Substitutions in an antibody Fv against a Chloroflexia glutaredoxin family protein

The target was a glutaredoxin family protein from Chloroflexia bacterium: MPNMQSKPILYTQADCAESAKVRSWLTDHGIDFTERDASADVEAAQTLAATGTFATPLLVTEKTKVLGFRPEALEVALQLSG

The starting Fv, with heavy (HC) and light (LC) chains each numbered sequentially, was: VH: DVQLQESGPSLVKPSQTLSLTCSVTGDSVTSNVFSWIRKFPGNRLEYMGYVLYNGVTYYNPSLKSRISITRDTSKNQYYLDLNSVTTEDTATYYCANSDYNYWGQGTLVTVSA VL: DIVLTQSPATLSVTPGNSVSLSCRASQSIGFDVHWYQQKSHESPRLLIKYADQRESGIPSRFSGSGSGTDFTLSINSVETEDFGMYFCQQVKNDLLTFGGGTKLEIK

Predicted starting complex, target first:
């Protein structure tokens, strides 16, 4: 069994093309995830600021964080073996 | 291009309030998160706090109630106030955006009697 | 509190050689570390986010590795422009604590 027990969280911003790319990629790969919009959700914005950056898209898993649209890194973070 | 620039006094007396301004061009103080960081003599860095795009602030607990970060959206500036300074507050003060890829040049503030 | 210990405090190197800079956390911080470079009379410059994610525009000779409590910044084939201070920063909690720095200087 995979060790991933909680859903990944995708932090996004409104009007961010890179956030849209990651969202589409996750959906196309059938990934069940929670999205938090930092443009509207103050707690999500505070969480991003606490990472020392306020950058989206940020995918958070139990093991790692992936900043930006990086398909190979997303595959590793989500344990999607080819 | 985004540019940040610190301004304010270079010398402050103990017990006074240190007040600095960060002027932002190429971005809006209401569209991102903006921070204050300082570097002490001896090269120690300290994260001081930030202001969010909606005006909500975070302050490092080590500064307790001495710190205030505010902004003036009409001037596209944000500010640092540090109350009751001591010589231990002598440092170079930087403003920076949330990604830390745009920093001001830094301004040295000396606290001395 | 999370304390970051950087070692060595000073590292002397001849240009062209490779170096590794250490950052040790007092408790596990997962991958939640950033690395910065600061040259004389300049502002800090972000190099690496989240232990191993190199920032855009940073030369490929810079790389980061590690997880948990032990982190490394590696510089392959040091160039003269690389001399200066290097800091790690924990981003596990909102104290955003920096390490004490490593000075990289010419041998």
């Amino acid at each position: 069994m995979p060790n991933m027990q909680s859903k990944p969280i995708l932090y996004t911003q409104a009007d961010c093309a890179e956030s849209a790319k990651v969202r589409s990629w996750l959906t196309d790969h059938g990934i069940d995830f929670t999205e938090r919009d930092a443009s509207a959700d103050v707690e999500a914005a505070q969480t991003l600021a606490a990472t020392g950056t306020f950058a989206t898209p940020l995918l958070v898993t139990e093991k790692t964080k992936v900043l930006g649209f990086r398909p190979e890194a997303l595959e590793v973070a989500l344990q999607l073996s080819g | 291009d985004v540019q940040l620039q610190e301004s304010g006094p270079s010398l402050v007396k103990p017990s006074q309030t240190l007040s600095l301004t960060c002027s932002v061009t190429g971005d809006s103080v209401t569209s991102n998160v903006f921070s204050w960081i300082r570097k002490f003599p001896g090269n120690r860095l300290e994260y001081m706090g930030y202001v969010l795009y909606n005006g909500v602030t975070y302050y490092n607990p080590s500064l307790k109630s001495r710190i205030s970060i505010t902004r003036d959206t009409s001037k596209n500036q944000y500010y640092l106030d540090l109350n009751s300074v001591t010589t231990e507050d002598t440092a170079t003060y930087y403003c920076a955006n949330s990604d830390y890829n745009y920093w001001g040049q830094g301004t040295l503030v000396t606290v001395s009697a | 509190d999370i304390v970051l210990t950087q070692s060595p405090a000073t590292l002397s190197v001849t240009p062209g050689n490779s170096v590794s800079l250490s950052c040790r956390a007092s408790q596990s911080i997962g991958f939640d570390v950033h690395w910065y470079q600061q040259k004389s009379h300049e502002s800090p410059r972000l190099l690496i986010k989240y232990a191993d994610q190199r920032e855009s525009g940073i030369p490929s000779r810079f790389s980061g590795s590690g997880s948990g409590t032990d982190f490394t910044l590696s510089i392959n084939s040091v160039e003269t422009e690389d001399f200066g201070m290097y800091f790690c920063q924990q981003v596990k909690n909102d104290l955003l604590t920096f390490g004490g720095g490593t000075k990289l200087e010419i041998k």

All structures and binding effects described here were predicted by computation, not measured.

With HC Y50D in CDR-H2, the Fv was predicted to bind less avidly than the parent, which was kept. The tyrosine had rested against target A49, whereas the aspartate mutant could not be placed reliably. A short, charged side chain was probably a poor substitute for a ring lying over a methyl group.

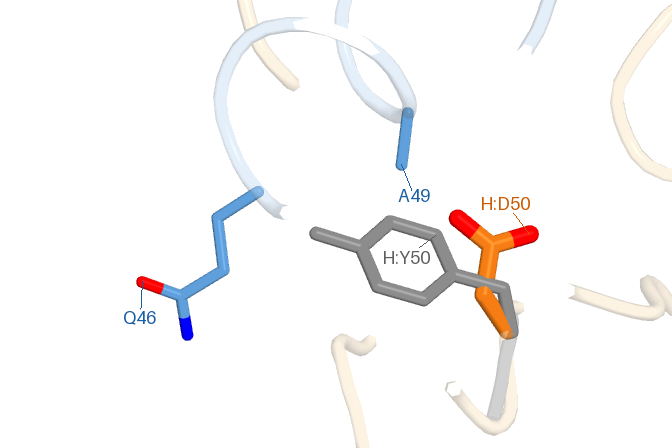
HC Y50D overlaid on the parent's pose near target Q46 and A49, with the old side chain gray, the new one orange and target residues blue. The close-ups each come from a single predicted structure, whose polar contacts are dashed; the text follows the consensus of the predictions, so the two can differ.

LC F31N in CDR-L1 left the Fv binding far more tightly in the prediction, and this mutant became the parent. The phenylalanine had simply leaned on target K63 and T64. Asparagine stayed against T64 and hydrogen-bonded to it and to the backbone of K65, while LC D32, Y50 and Q53 gained packing against target K65 or L67. This stretch of the target apparently rewarded a hydrogen-bonding partner over a hydrophobic cover.

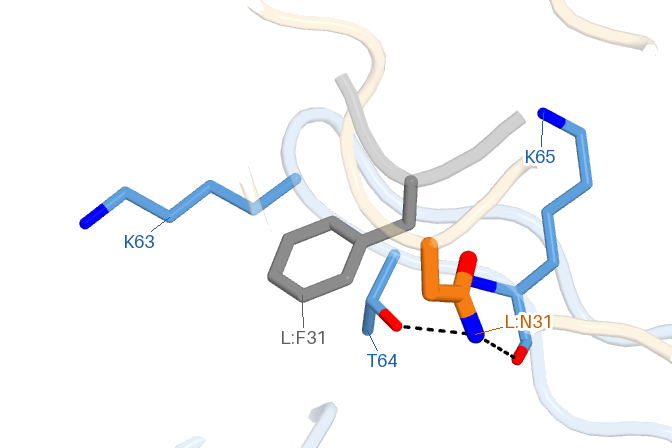
LC F31N beside target K63, T64 and K65.

The predicted affinity of LC N31D sank far below the parent's. Where asparagine had bonded to target T64 and K65, aspartate gave no dependable model of the complex. The nearby lysines might seem to invite an acid, but aspartate lacks the amide's hydrogen-bond donor, which may have mattered more than charge.

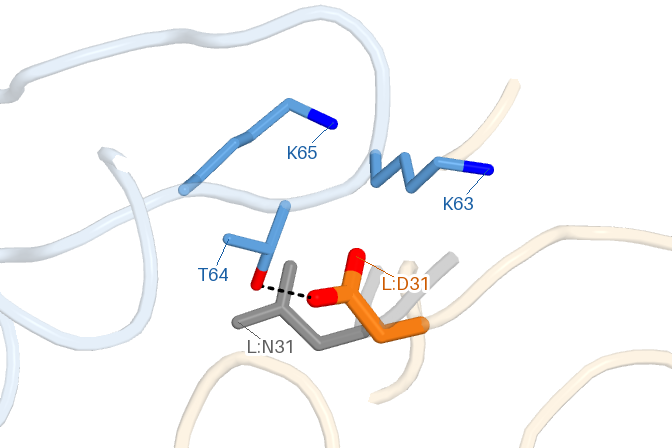
LC N31D near target K63, T64 and K65.

Once LC N93F was introduced in CDR-L3, binding was expected to stay about level, and the parent was retained. Asparagine had only grazed target A50, and phenylalanine found no lasting partner. Neighboring contacts shifted, with LC L95 reaching target A50 and LC L96 leaving T51, but the position itself seemed peripheral.

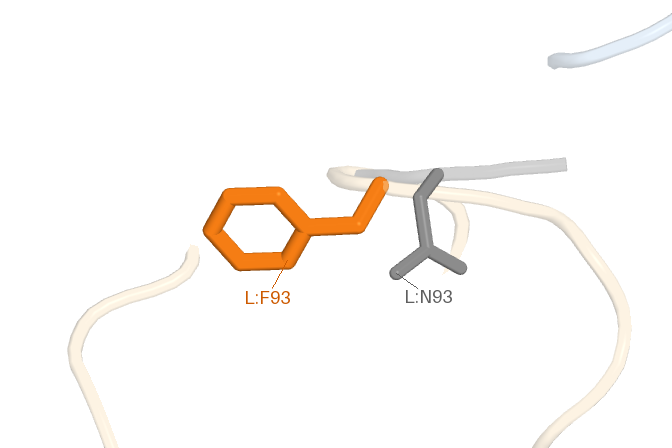
LC N93F, with no target residue close enough to draw.

With HC N32Y in CDR-H1 and LC L96Y in CDR-L3, the modelled Fv bound less avidly. HC Y32 turned a glancing contact with target F54 into packing and hydrogen-bonded to S39. LC Y96 traded the leucine's hold on target T51 and G52 for packing and a backbone hydrogen bond at A50. Meanwhile HC L52 lost target A45, and HC Y53 lost both F54 and its bond to the A38 backbone. The larger rings may have displaced CDR-H2, though neither could be blamed individually.

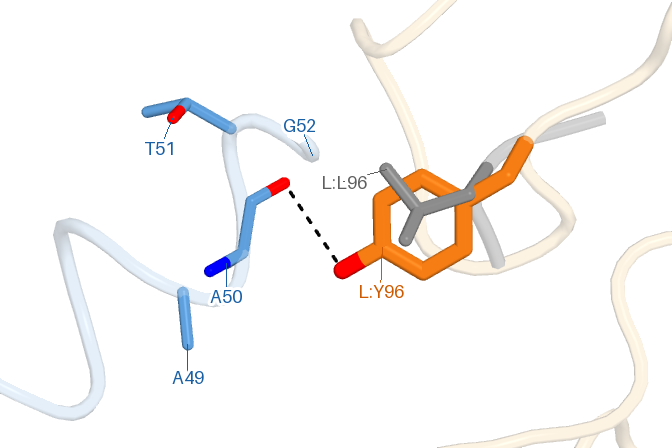
LC L96Y among target A49, A50, T51 and G52.

LC H34S in CDR-L1 left the Fv binding less tightly, by prediction. Histidine had hydrogen-bonded to the backbone of target T51, while serine merely brushed T53. Serine can make such bonds too, but it was probably too short to span the gap.

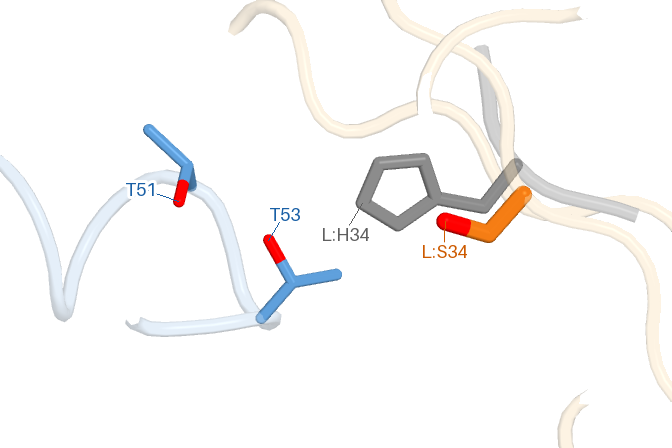
LC H34S near target T51 and T53.

The computed affinity of HC L52R, in CDR-H2, fell far below the parent's. Leucine had lain against A45 and Q46 on a target helix, and with arginine no convincing arrangement emerged. A long, charged side chain was presumably hard to accommodate against this alanine-rich surface.

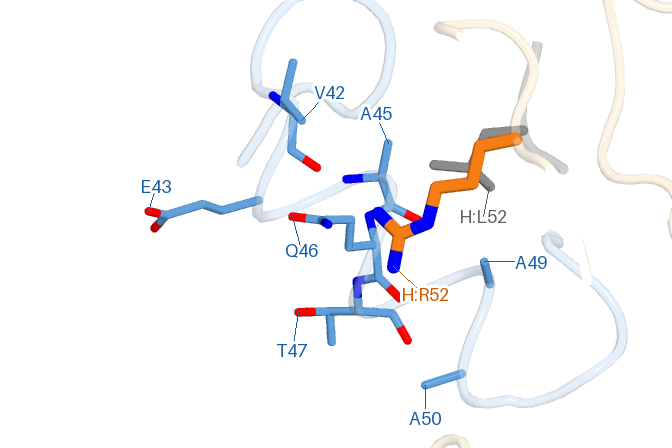
HC L52R overlaid on the parent's pose, near target V42, E43, A45, Q46 and A49.

With HC V56Y, also in CDR-H2, binding was expected to remain about the same, so the parent stood. Valine and tyrosine both rested against target Q46. There was evidently room for a ring, but it found no additional partner.

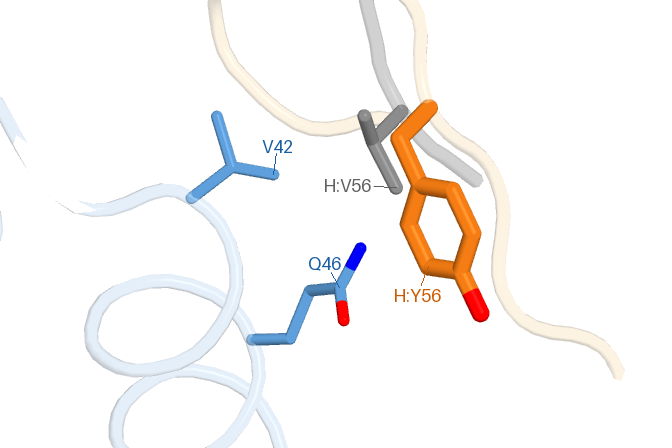
HC V56Y beside target V42 and Q46.

Carrying LC Y50T in CDR-L2, the Fv was predicted to bind far less avidly. Tyrosine had hydrogen-bonded to target T51 while lying across L58, K65 and L67. Threonine kept only L67, and LC N31 also lost its packing against target T64. Retaining a hydroxyl was apparently no use without the ring that covered the strand residues and carried it out to T51.

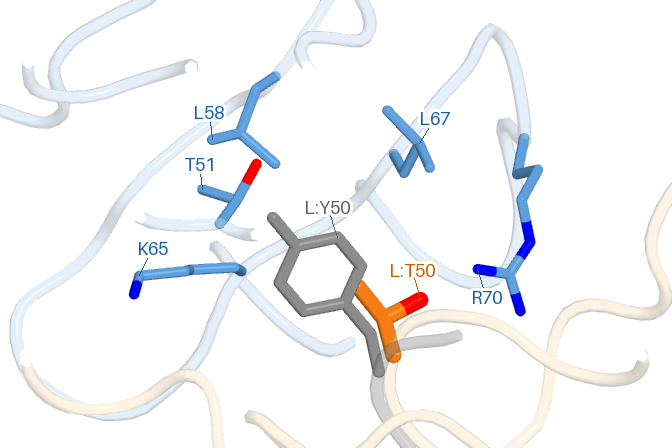
LC Y50T facing target T51, L58, K65, L67 and R70.

LC N31T together with LC D94S in CDR-L3 left predicted binding far weaker. Threonine preserved the hydrogen bond to target T64 but lost the packing there and the bond to the K65 backbone. LC S94 settled against target A50, which the aspartate had scarcely reached, and made a main-chain hydrogen bond with it. Elsewhere, contacts were reshuffled in both chains. Losing the asparagine was a plausible cause, but the substitutions were not tested separately.

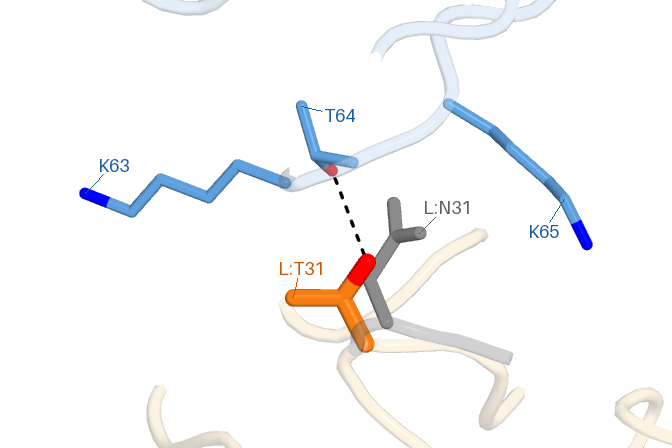
LC N31T beside target K63, T64 and K65.

The predicted affinity of the mutant combining HC V56Y with HC S98Q in CDR-H3 rose above the parent's, and both substitutions were carried forward. HC Y56 again lay against target Q46. Serine had only skimmed target G52 and T53, whereas glutamine fitted against both and hydrogen-bonded to the T53 backbone. Since V56Y alone had been neutral, the gain probably came from glutamine reaching this loop's main chain, although it was never tried without the tyrosine.

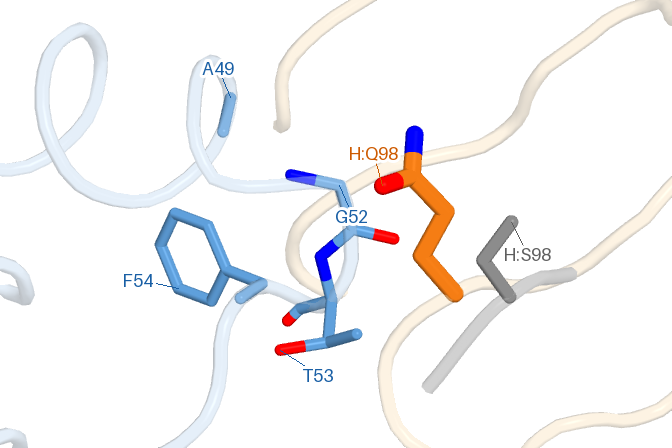
HC S98Q near target A49, G52, T53 and F54.

Once HC D99Q in CDR-H3 and LC N31F were made, binding was expected to decrease sharply. HC Q99 lay against target F54 as the aspartate had. Restoring LC F31 kept packing at target T64 but removed the hydrogen bonds to T64 and K65. LC Y50 also lost its bond to target T51, and LC D52 its salt bridge with R70. This agreed with the earlier advantage of asparagine over phenylalanine, without clearing D99Q.

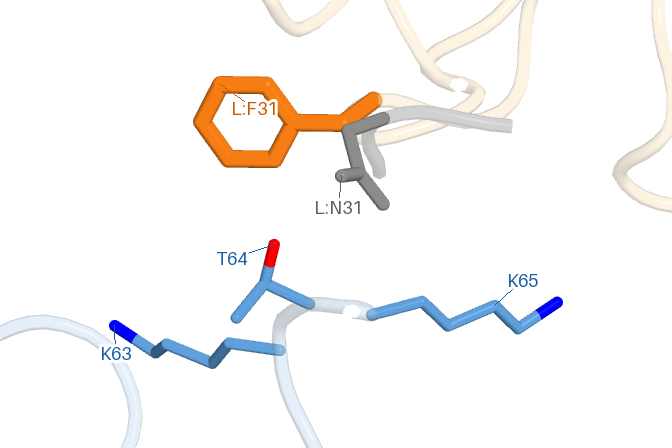
LC N31F beside target K63, T64 and K65.

With HC Y53W in CDR-H2 and LC Y50S, the Fv was predicted to bind far less avidly. HC Y53 had hydrogen-bonded to the backbone of target A38 and touched A45 and F54, while LC Y50 had linked target T51 to the strand surface. The mutant gave no trustworthy placement. Shortening LC Y50 had already been costly, so serine might have sufficed to explain the loss, and the tryptophan's effect remained unknown.

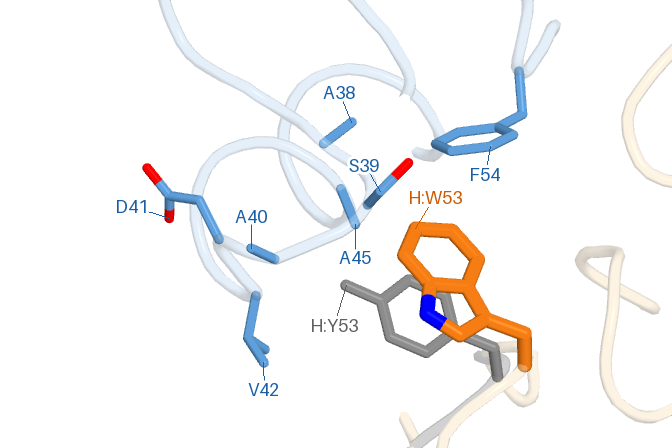
HC Y53W near target A38, S39, V42, A45 and F54.

HC L52I left the modelled Fv binding more tightly, and it became the parent. Leucine had by then been touching target A45, Q46 and F54, while isoleucine kept only Q46. However, HC Y50 gained a hydrogen bond to the backbone of target A50. The branched side chain may have let its neighbor seat better, since its own contacts did not explain the gain.

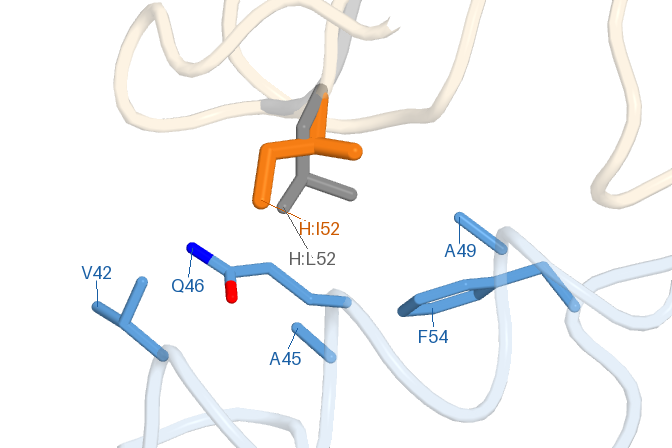
HC L52I near target V42, A45, Q46, A49 and F54.

The computed affinity of HC Y56L with HC Q98N dropped below the parent's. Leucine made only fleeting contact with target V42 and Q46, where tyrosine had rested on Q46. In this parent, HC Q98 had bonded to the backbone of target A49 and F54 and nestled against A49, G52 and T53; asparagine just grazed G52 and T53. HC Y50 also lost its bond to target A50. The amide probably fell short by a methylene, though the leucine could have contributed.

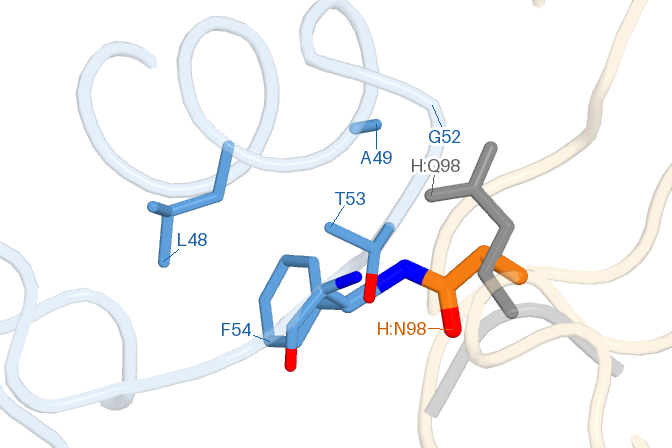
HC Q98N near target A49, G52, T53 and F54.

Once HC Y50V and LC D94E were introduced, binding was expected to decrease greatly. Valine hardly reached target A49 and lost the tyrosine's bond to the A50 backbone. LC E94 had no stable contact, where aspartate had been marginal already. The heavy chain's contacts rearranged, with HC Y56 moving from target Q46 to V42 and HC Q98 losing its bond to A49. Given the earlier HC Y50D result, removing the tyrosine was the likelier cause, though it was not isolated here.

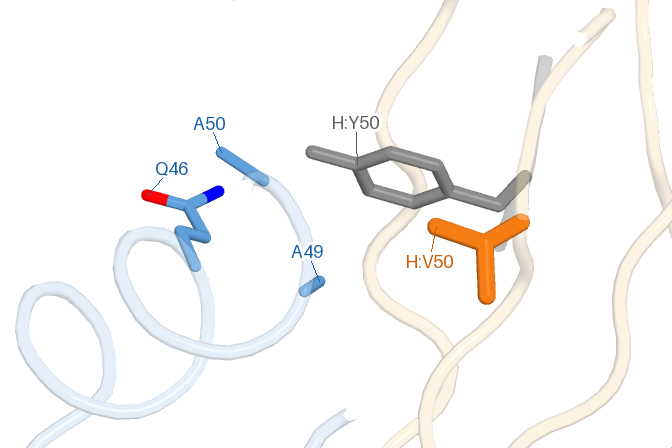
HC Y50V near target Q46, A49 and A50.

With LC D52F in CDR-L2, the Fv was predicted to bind far less avidly. Aspartate had formed a salt bridge with target R70, whereas phenylalanine touched A73 instead, and LC H34 lost contact with target T53. A small hydrophobic contact apparently could not replace the charge pair.

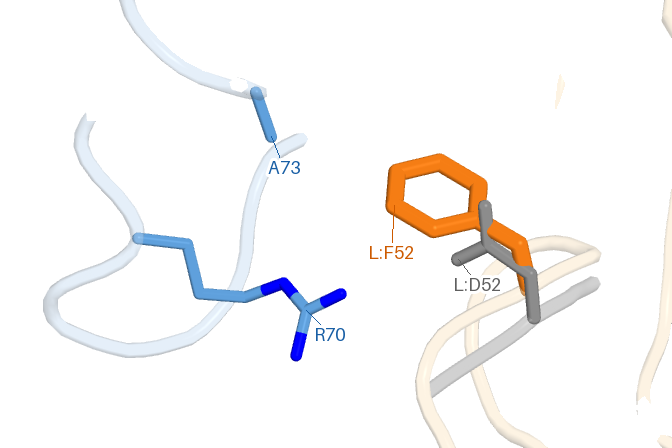
LC D52F near target R70 and A73.

The best design overall carried HC L52I, V56Y and S98Q with LC F31N. It had a confidently modelled interface and was predicted to bind far better than the starting Fv: VH: DVQLQESGPSLVKPSQTLSLTCSVTGDSVTSNVFSWIRKFPGNRLEYMGYVIYNGYTYYNPSLKSRISITRDTSKNQYYLDLNSVTTEDTATYYCANQDYNYWGQGTLVTVSA VL: DIVLTQSPATLSVTPGNSVSLSCRASQSIGNDVHWYQQKSHESPRLLIKYADQRESGIPSRFSGSGSGTDFTLSINSVETEDFGMYFCQQVKNDLLTFGGGTKLEIK

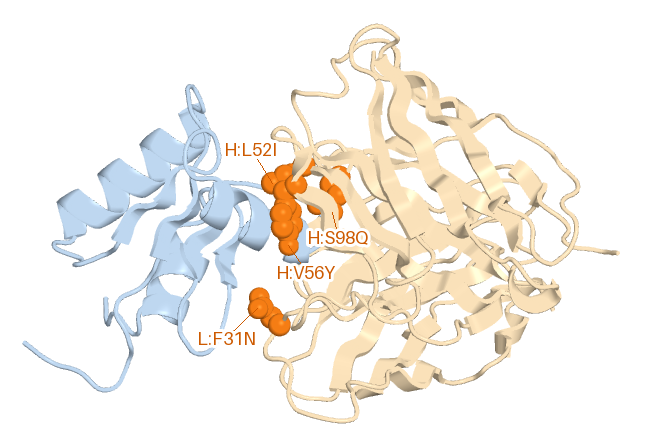
The final complex, with the target pale blue, the Fv pale orange and side chains that differ from the start as orange spheres.

Against this target, the predictions favored neutral polar side chains with the reach to bond to its backbone: asparagine at LC 31 for target T64 and K65, histidine at LC 34 for target T51, and probably glutamine at HC 98 for the A49 to F54 segment. They favored tyrosine at LC 50, over target T51, L58, K65 and L67, and at HC 50, against target A49 and A50. Isoleucine suited HC 52 beside the helix, and aspartate suited LC 52 opposite target R70. HC Y53 near target A38 and the salt bridge from LC D32 to target K65 also persisted, though neither was tested alone.

The predictions argued against shortening either position 50 tyrosine or LC H34, placing aspartate or phenylalanine at LC 31, putting arginine at HC 52, and trading the R70 salt bridge for a hydrophobic contact. Aromatic bulk alone at HC 56 or LC 93 was tolerated but brought no predicted gain.